User: The target is a RelE/ParE-family toxin from a type II toxin-antitoxin system of the Rhizobium/Agrobacterium group, and the binder is an antibody Fv with a heavy chain (HC) and a light chain (LC).
Target sequence: MIVIIKPAARSDILRQVDYYGGIGLRDIGERFLVSVQSSIDVLTTAPLGGSPRYFADEELLGLRSWPVKSFEAFRIYYIPQDDRLIVVRVLHGRRDVEGIFDEDPDADH
Starting HC and LC sequences: VH: EVQLVESGGGLVKPGGSLRLSCAASGFTFSNHHMNWVRQAPGKGLEWVGRIGTKFSGNPTDYAAPVKGRFTISRDDSKNTLYLQMNSLKSEDTAVYYCTTFAYELIDDYDSDYWGQGTLVTVSS VL: QSVLTQPPSVSGAPGQRVTISCTGSSSNIGGGRRVYWYQQLPGTAPKLIIYGKGKRASGVPDRFSASKSGPSASLAITGLQAEDEADYYCQSRPGSPRGPAVFGTGTKVTVL

Predicted complex (target, then binder):
């Protein structure tokens, strides 16, 4: 099964790693990255294991969420397919997730 | 060399039924939500309905004019999309296309695949 | 039953700029929905030209661009060429989970 990490998800992961590094917790940032990878590896063997999520945007049809192991305030938002797993976002659970997915990404012209 | 080939169109009387098929090749059919779009002669495009992937639970959605009369199904083992059309009306006369629509989040690349269309004529 | 209204036709000479409006409502385009643009050459199936956040589809020249403001969207073609003579459709996709996709009324572009 091929893992596709979309640009926004990559940015989410890197932003969190950079946050830990910037406050002197580089070791925790490295562990976060390893935990994200480990959680994705689990999903490649059990792609329907995550909780279904329903949002207005049709492009999110089939979206699921899964906690990041050892960092369970963070959730991986993904769409499983037959031969691939598409990681859409990696977000902290206290953020307004419904607002994030329902916002117009193209407000600027 | 992606292909979508519709078949099963023809002439039918009002109240009749037809079943359209769309044979897919050159891509992983099971990864795509599939759509039917129709175009009456000399008219614009009209979305007919959609069936999602098996990973989304194969949800179906229909345009209001066809809801209850048309049924979309798919067979991923045969790479084939179907449209069962019942209680046909003259307003259903159109070229019928199957298409994948491009979805940025589901597909890495341009997945705008369309068939050539099949003509359905509903006439007394 | 939402409607996306387009002008029936626009025309321009080779090299000119034309724009095609697509007017919806606060419940579709004005509600933040993505707007897609299709080109249909005579006798052929439609082809996507703009998708996602205004990204051009593969092989579409950079003289095609799109914008969105409030309940309206616009497709612009600069450097108009004879091969651009076609019908053009905007499309919005569902804003409720699993709602209908909606095509615009269509615009014929004529190259003079």
């Amino acid at each position: 099964m091929i893992v596709i990490i979309k640009p926004a998800a990559r940015s989410d992961i890197l932003r969190q790693v950079d946050y830990y590094g910037g406050i002197g917790l580089r070791d925790i940032g490295e562990r976060f990255l390893v935990s994200v990878q480990s959680s994705i590896d689990v999903l490649t063997t059990a792609p329907l294991g995550g909780s279904p999520r329903y949002f207005a945007d049709e492009e999110l049809l089939g979206l699921r969420s899964w906690p990041v192991k050892s960092f369970e305030a963070f959730r991986i938002y993904y769409i499983p397919q037959d031969d691939r797993l598409i990681v859409v976002r990696v977000l902290h659970g206290r953020r307004d997730v419904e607002g994030i997915f329902d916002e117009d990404p193209d407000a600027d012209h | 060399e992606v292909q979508l080939v519709e078949s099963g169109g023809g002439l039918v009387k009002p109240g009749g039924s037809l079943r359209l098929s769309c044979a897919a090749s050159g891509f992983t059919f099971s990864n795509h939500h599939m759509n039917w779009v129709r175009q009456a002669p000399g008219k614009g495009l009209e979305w007919v309905g959609r069936i999602g992937t098996k990973f989304s639970g194969n949800p179906t959605d229909y345009a209001a004019p066809v809801k209850g009369r048309f049924t979309i199904s798919r067979d991923d083992s045969k790479n084939t999309l179907y449209l069962q059309m019942n209680s046909l009306k003259s307003e259903d006369t159109a070229v019928y296309y199957c298409t994948t629509f491009a979805y940025e989040l589901i597909d890495d690349y341009d997945s705008d695949y369309w068939g050539q269309g099949t003509l359905v004529t509903v006439s007394s | 039953q939402s409607v996306l209204t387009q002008p029936p036709s626009v025309s321009g000479a080779p090299g000119q700029r034309v724009t095609i409006s697509c007017t919806g409502s606060s419940s579709n385009i004005g509600g933040g929905r993505r707007v897609y643009w299709y080109q249909q050459l005579p006798g052929t199936a439609p082809k996507l030209i703009i998708y996602g956040k205004g990204k051009r589809a593969s092989g579409v020249p950079d003289r095609f661009s799109a914008s969105k403001s409030g309940p309206s969207a616009s497709l612009a073609i600069t450097g108009l060429q004879a091969e651009d003579e076609a019908d053009y459709y905007c499309q919005s996709r569902p804003g409720s989970p699993r709602g209908p996709a909606v095509f615009g009324t269509g615009t014929k572009v004529t190259v003079l």
Where does this antibody sit?

Model: On a patch with two characters. One side is acidic: Asp57, Glu58 and Glu59, with Asp82 and Asp83 on a nearby loop. Among them lie nonpolar residues such as Leu61, Pro80 and Ile86. HC Arg50 pairs with Glu58, LC Arg34 with Asp57, and HC Phe55 covers Pro80, Gln81 and Asp82. Residues written without a chain label are the target's, and numbers simply count along each chain. All the outcomes given here, whether higher, lower or level, are computational predictions, as are the structures; none is an experimental measurement.

User: Begin in CDR-H1 with a mutation of HC Asn31 to His. What is at stake?

Model: HC Asn31 makes a backbone hydrogen bond to Gln81, while its side chain bonds to the backbone of Asp82 and to Asp83. The variant ranks far lower, so the parent sequence stays as it is. No dependable placement emerges for His31, so its contacts can't be read. One inference is that the bulkier ring cannot replace Asn's compact polar group here.

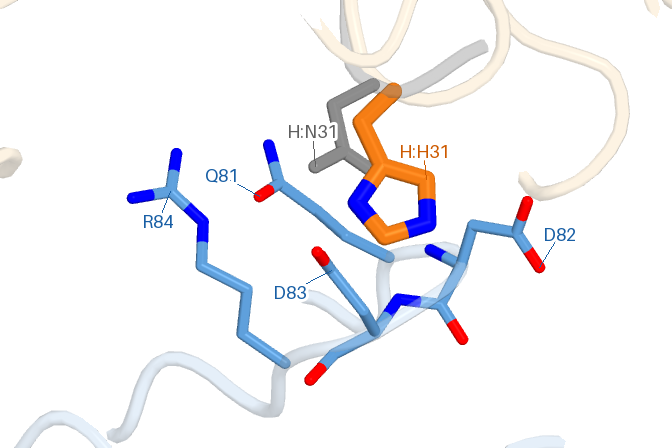
HC Asn31 to His laid onto the parent's pose, with the old side chain gray, the new one orange, and target Gln81, Asp82, Asp83 and Arg84 blue. In every panel, a dashed line is a polar contact in that particular model; the text follows the consensus of the predictions, so the two can differ.

User: Next come two mutations together: HC Tyr103 to Ile in CDR-H3 and LC Lys53 to Val in CDR-L2. What do the old residues touch?

Model: HC Tyr103 hydrogen-bonds to Glu58 and lies against Glu58 and Glu59; LC Lys53 rests on Pro105 and Asp106. With both replaced, the design ranks lower and is not carried forward. The model is unsure of the new interface. Both mutations swap polar groups for purely nonpolar ones beside acidic residues, a likely handicap, though the pair can't be separated.

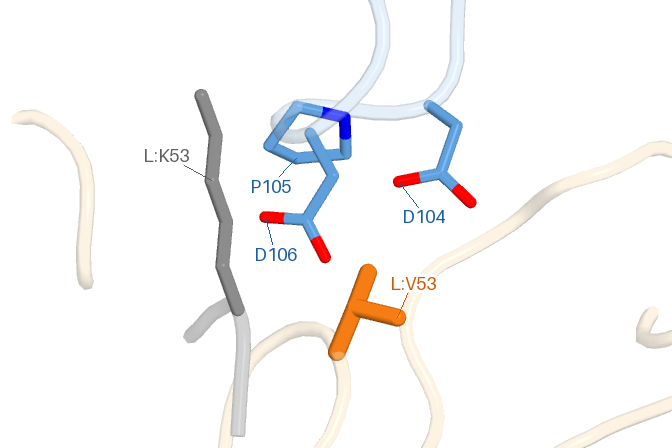
LC Lys53 to Val beside target Asp104, Pro105 and Asp106.

User: Now HC Ser56 to Ala in CDR-H2, with HC Ile106 to Val in CDR-H3.

Model: HC Ser56 only grazes Leu61 and Gly62, and HC Ile106 offers a backbone hydrogen bond to Arg84. This variant ranks higher and becomes the parent sequence. HC Ala56 now rests on Leu61. HC Val106 sits against Ile79 and Ile86, and its backbone bonds to Gln81 and Arg84. HC Asp108 loses its salt bridge with Lys6, so not every change is a gain. Small nonpolar side chains probably suit these nonpolar neighbors, but the two mutations share the credit.

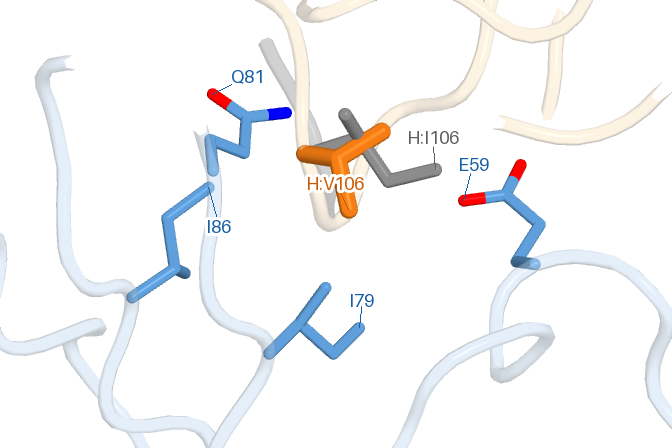
HC Ile106 to Val with target Glu59, Ile79, Gln81 and Ile86.

User: What about LC Ser96 to Val in CDR-L3?

Model: LC Ser96 is at the edge of the interface, with only marginal contact with the target's Ala56. Even so, the variant ranks higher, and Val96 is kept in the new parent sequence. Its own contact stays just as marginal. Elsewhere, HC Arg50 gains packing on Glu58, while LC Arg34 loses a salt bridge with Glu59 and HC Lys54 loses one with Asp82. These contacts do not explain the improvement.

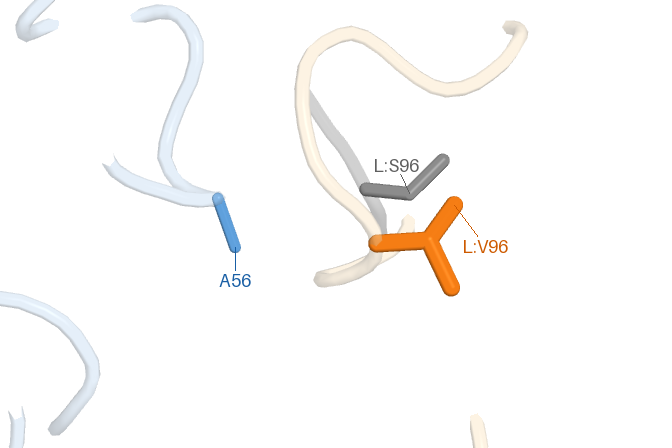
LC Ser96 to Val near target Ala56.

User: Three heavy-chain mutations at once: Ser30 to Gln in CDR-H1, Phe55 to Leu in CDR-H2 and Tyr103 to His in CDR-H3?

Model: HC Ser30 hydrogen-bonds to Asp82 and packs against it. HC Phe55 spreads over Pro80, Gln81 and Asp82, and HC Tyr103 bonds to Glu58 while covering Glu58 and Glu59. Replacing all three sends the ranking far lower, and the parent sequence is unchanged. None of the new side chains has a trustworthy position. Losing the aromatic ring at 55 may contribute, but the blame can't be divided.

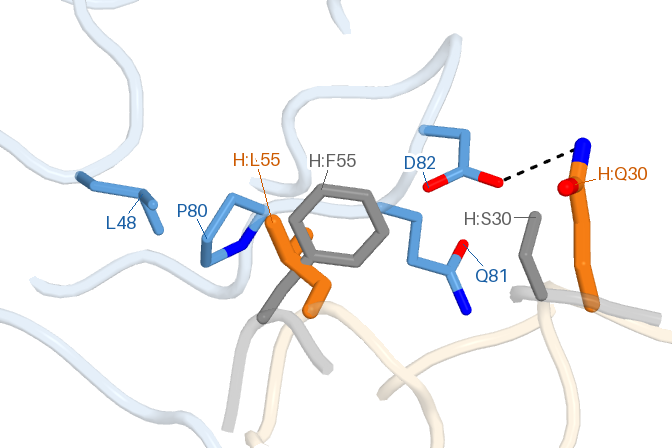
HC Phe55 to Leu and HC Ser30 to Gln around target Leu48, Pro80, Gln81 and Asp82.

User: And HC His33 to Tyr, again in CDR-H1?

Model: HC His33 packs on Leu61, near the middle of the site. The Tyr variant falls far lower in the ranking, so His33 remains. The prediction gives no clear view of Tyr33's contacts. Tyr is larger than His, and a plausible reading is that this position has little room to spare.

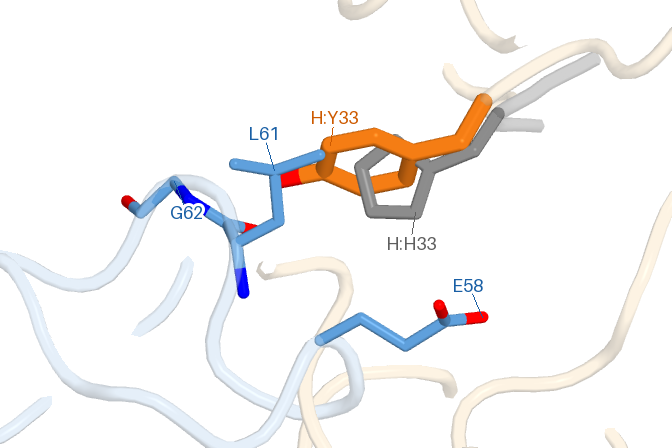
HC His33 to Tyr laid onto the parent's pose, with target Glu58, Leu61 and Gly62.

User: Suppose HC Phe55 to Leu returns, now with HC Leu105 to Ile and HC Asp108 to Phe, both in CDR-H3?

Model: HC Phe55 still covers Pro80, Gln81 and Asp82. HC Leu105 packs on Glu59, Leu60 and Val88, and its backbone bonds to Lys6 and Glu59. HC Asp108 has no lasting target contact in the parent sequence. Again the variant ranks far lower and is set aside. Its interface is too uncertain to interpret. Asp to Phe trades a charge for a bulky ring, which may disturb the loop, but any of the three mutations could be responsible.

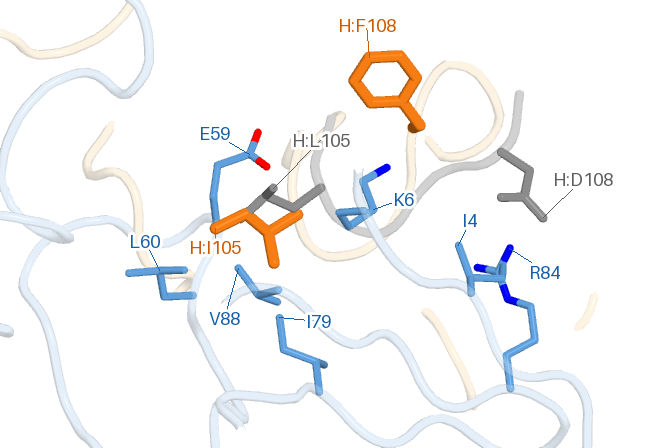
HC Leu105 to Ile and HC Asp108 to Phe laid onto the parent's pose, with target Ile4, Lys6, Glu59, Leu60, Ile79, Arg84 and Val88.

User: HC Tyr103 has so far changed only in company. What if it alone becomes Trp?

Model: That tests the position directly. HC Tyr103 is still bonded to Glu58 and packed on Glu58 and Glu59. Trp alone ranks far lower, and Tyr103 stays. The model finds no reliable pose for it. Trp keeps an aromatic surface but is larger and lacks Tyr's hydroxyl, so size, the lost polar group, or both may matter.

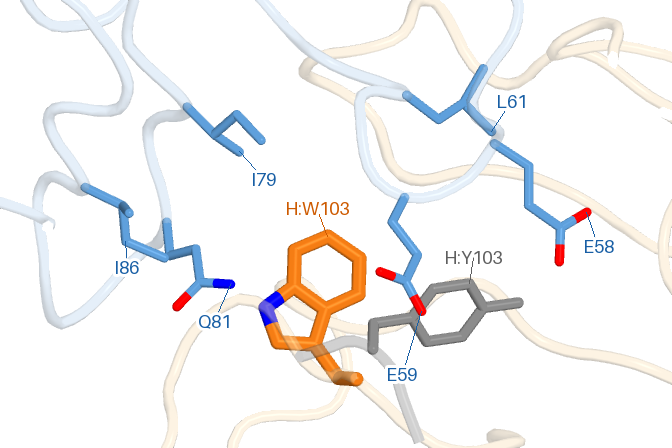
HC Tyr103 to Trp with target Glu58, Glu59, Leu61, Ile79, Gln81 and Ile86.

User: On the light chain, try Gly52 to Arg in CDR-L2 with Arg93 to Tyr in CDR-L3.

Model: LC Gly52 has no steady contact, whereas LC Arg93 packs on Glu58 and forms a salt bridge with it. Giving up that salt bridge looks risky, yet the variant ranks higher and replaces the parent sequence. LC Arg52 now reaches Asp104, and LC Tyr93 lies across Ala56, Asp57 and Glu58. HC His33 also gains a hydrogen bond to the backbone of Leu61. The pair may work by placing positive charge near one acid and a broad aromatic surface at another, but neither mutation is tested alone.

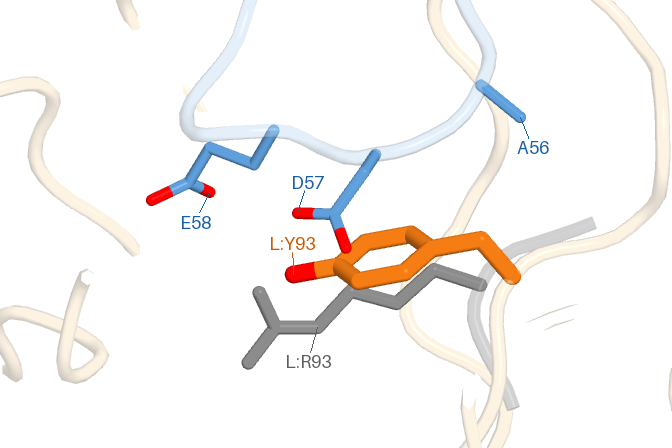
LC Arg93 to Tyr, with the old binder laid onto the new pose, beside target Ala56, Asp57 and Glu58.

User: Back to CDR-H2: HC Phe55 to Tyr, by itself?

Model: HC Phe55 keeps its place over Pro80, Gln81 and Asp82. The Tyr variant ranks level with the parent sequence, which therefore keeps Phe. Tyr55 packs on the same three residues. The retained aromatic ring probably accounts for the tolerance.

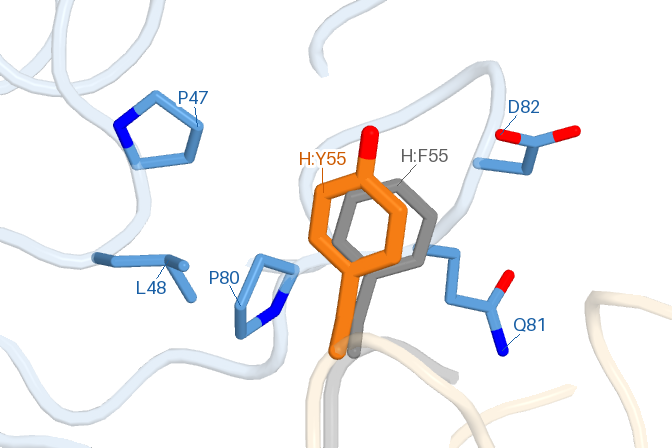
HC Phe55 to Tyr with target Pro47, Leu48, Pro80, Gln81 and Asp82.

User: Then HC Tyr103 to Asn and HC Glu104 to Ala, both in CDR-H3, with LC Tyr93 returned to Arg?

Model: HC Tyr103 contacts Glu58 and Glu59, HC Glu104 makes a backbone hydrogen bond to Glu59, and LC Tyr93 packs on Ala56, Asp57 and Glu58. The combination ranks lower, leaving the parent sequence in place. LC Arg93 does regain a salt bridge with Glu58, and HC Asn103 bonds to the backbone of Glu59 but no longer touches Glu58. HC Ala104's backbone now bonds to Lys6. The restored charge pair seemingly doesn't make up for the lost aromatic surface, though the three effects remain tangled.

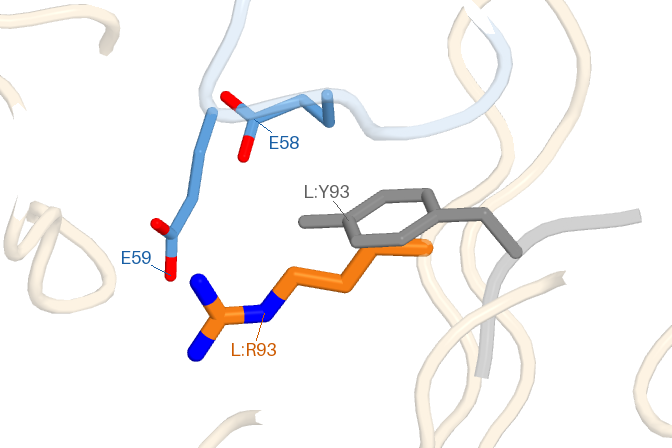
LC Tyr93 to Arg, with the old binder laid onto the new pose, beside target Glu58 and Glu59.

User: HC Phe55 to Tyr again, this time with HC Tyr109 to Ser in CDR-H3?

Model: HC Phe55 has the same three neighbors, and HC Tyr109 has no steady target contact. There is no real change in rank, so neither mutation is adopted. Tyr55 keeps the packing and adds a hydrogen bond to Asp82, while Ser109 stays clear of the target. That extra bond evidently brings no visible advantage here.

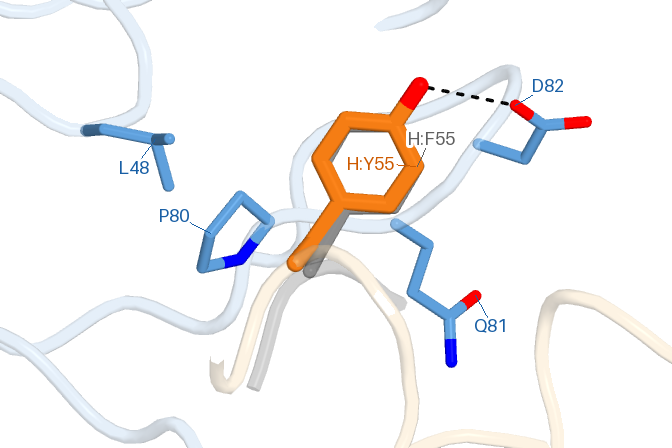
HC Phe55 to Tyr with target Leu48, Pro80, Gln81 and Asp82.

User: What of LC Tyr36 to Met in CDR-L1 with LC Gly95 to Asn in CDR-L3?

Model: LC Tyr36 hydrogen-bonds to Asp57, and LC Gly95 comes only just within reach of Ala56. Together the mutations rank far lower, and both are dropped. The new contacts can't be resolved. Met cannot supply Tyr's side-chain hydrogen bond, and Asn is bulkier than Gly; either could hurt.

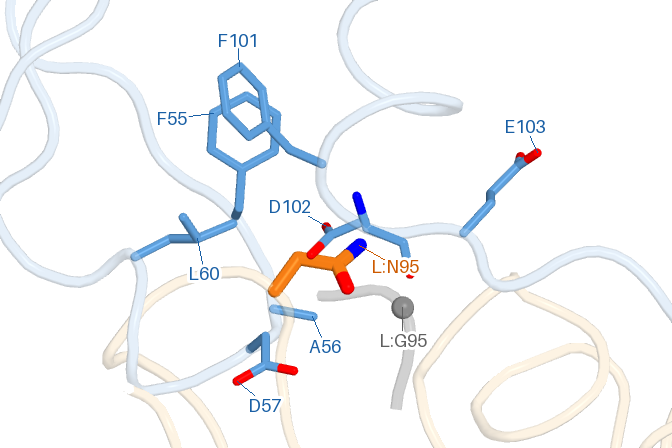
LC Gly95 to Asn laid onto the parent's pose, with target Phe55, Ala56, Asp57, Leu60, Phe101, Asp102 and Glu103.

User: Consider HC Gly52 to Leu and HC Phe55 to Tyr in CDR-H2, plus HC Glu104 to Ala in CDR-H3.

Model: HC Gly52 scarcely meets Leu61, HC Phe55 covers Pro80, Gln81 and Asp82, and HC Glu104 offers its backbone bond to Glu59. This variant ranks higher, and all three mutations enter the parent sequence. The antibody shifts on the target. HC Leu52 packs on Leu61. HC Tyr55 adds Leu48 to its packing, its side chain bonds to Asp82 and that residue's backbone, and its own backbone bonds to Arg64. HC Ala104 has little contact. A nonpolar Leu meeting Leu61 is a sensible partial reason, but the gain belongs to the set.

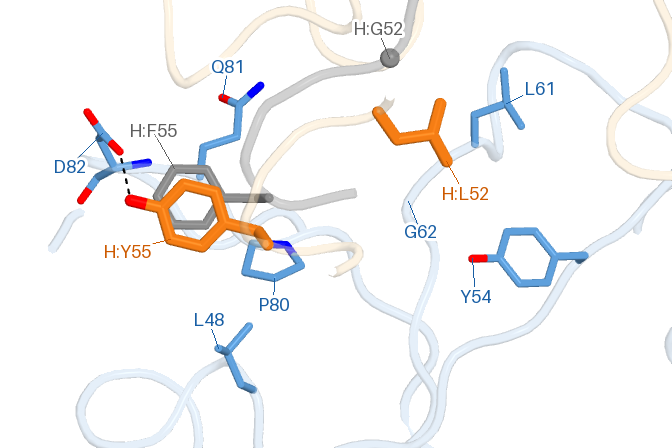
HC Phe55 to Tyr and HC Gly52 to Leu with target Leu48, Tyr54, Leu61, Gly62, Pro80, Gln81 and Asp82.

User: Which sequence is best overall?

Model: That last variant, which ranks far higher than the starting design. It combines HC Leu52, Tyr55, Ala56, Ala104 and Val106 with LC Arg52, Tyr93 and Val96.
Final HC and LC sequences: VH: EVQLVESGGGLVKPGGSLRLSCAASGFTFSNHHMNWVRQAPGKGLEWVGRILTKYAGNPTDYAAPVKGRFTISRDDSKNTLYLQMNSLKSEDTAVYYCTTFAYALVDDYDSDYWGQGTLVTVSS VL: QSVLTQPPSVSGAPGQRVTISCTGSSSNIGGGRRVYWYQQLPGTAPKLIIYRKGKRASGVPDRFSASKSGPSASLAITGLQAEDEADYYCQSYPGVPRGPAVFGTGTKVTVL

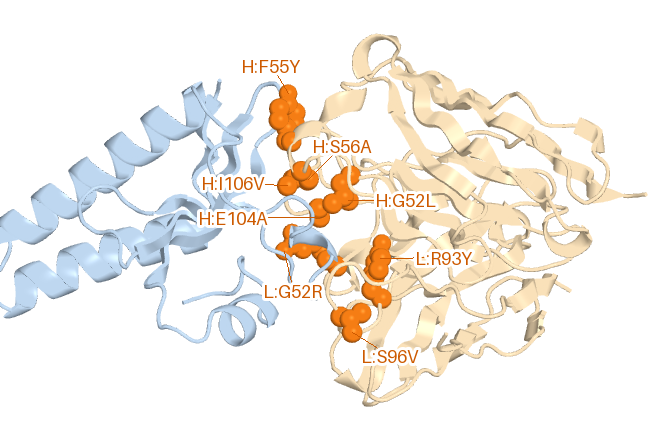
The whole final complex, target pale blue and binder pale orange, with side chains that differ from the start as orange spheres.

User: So what does this target want from a binder?

Model: The predictions favor matching each part of the patch with its own chemistry. Around Asp82 and Asp83, they favor small polar side chains: HC Ser30 and Asn31 bond there, and His at 31 ranks far lower even alone. HC position 55 wants an aromatic ring over Pro80 and Gln81. Phe and Tyr rank level when swapped alone, while Leu appears only in combinations that fall far behind.

Leu61 is the nonpolar center, met by HC His33, Leu52 and Tyr103. Keep His33 rather than Tyr, and keep Tyr103: Trp alone ranks far lower, and Ile, His and Asn all occur in lower-ranking sets. Near Ile86, HC Val106 looks suitable, though it arrived with Ala56.

For the acidic stretch, the light chain supplies Arg34 to Asp57, Glu58 and Glu59, Arg52 to Glu59, and Arg33 to Asp102. LC Tyr36 and Tyr93 both pack on Glu58, so more positive charge isn't always the better answer. The cases for Arg52, Tyr93 and Tyr36 rest on paired or grouped mutations, and HC Ala104 appears in both a higher- and a lower-ranking set. LC Val96 ranks higher by itself, for reasons the contacts don't reveal. Above all, avoid disturbing the central HC residues 31, 33 and 103, where single mutations carry the largest predicted cost.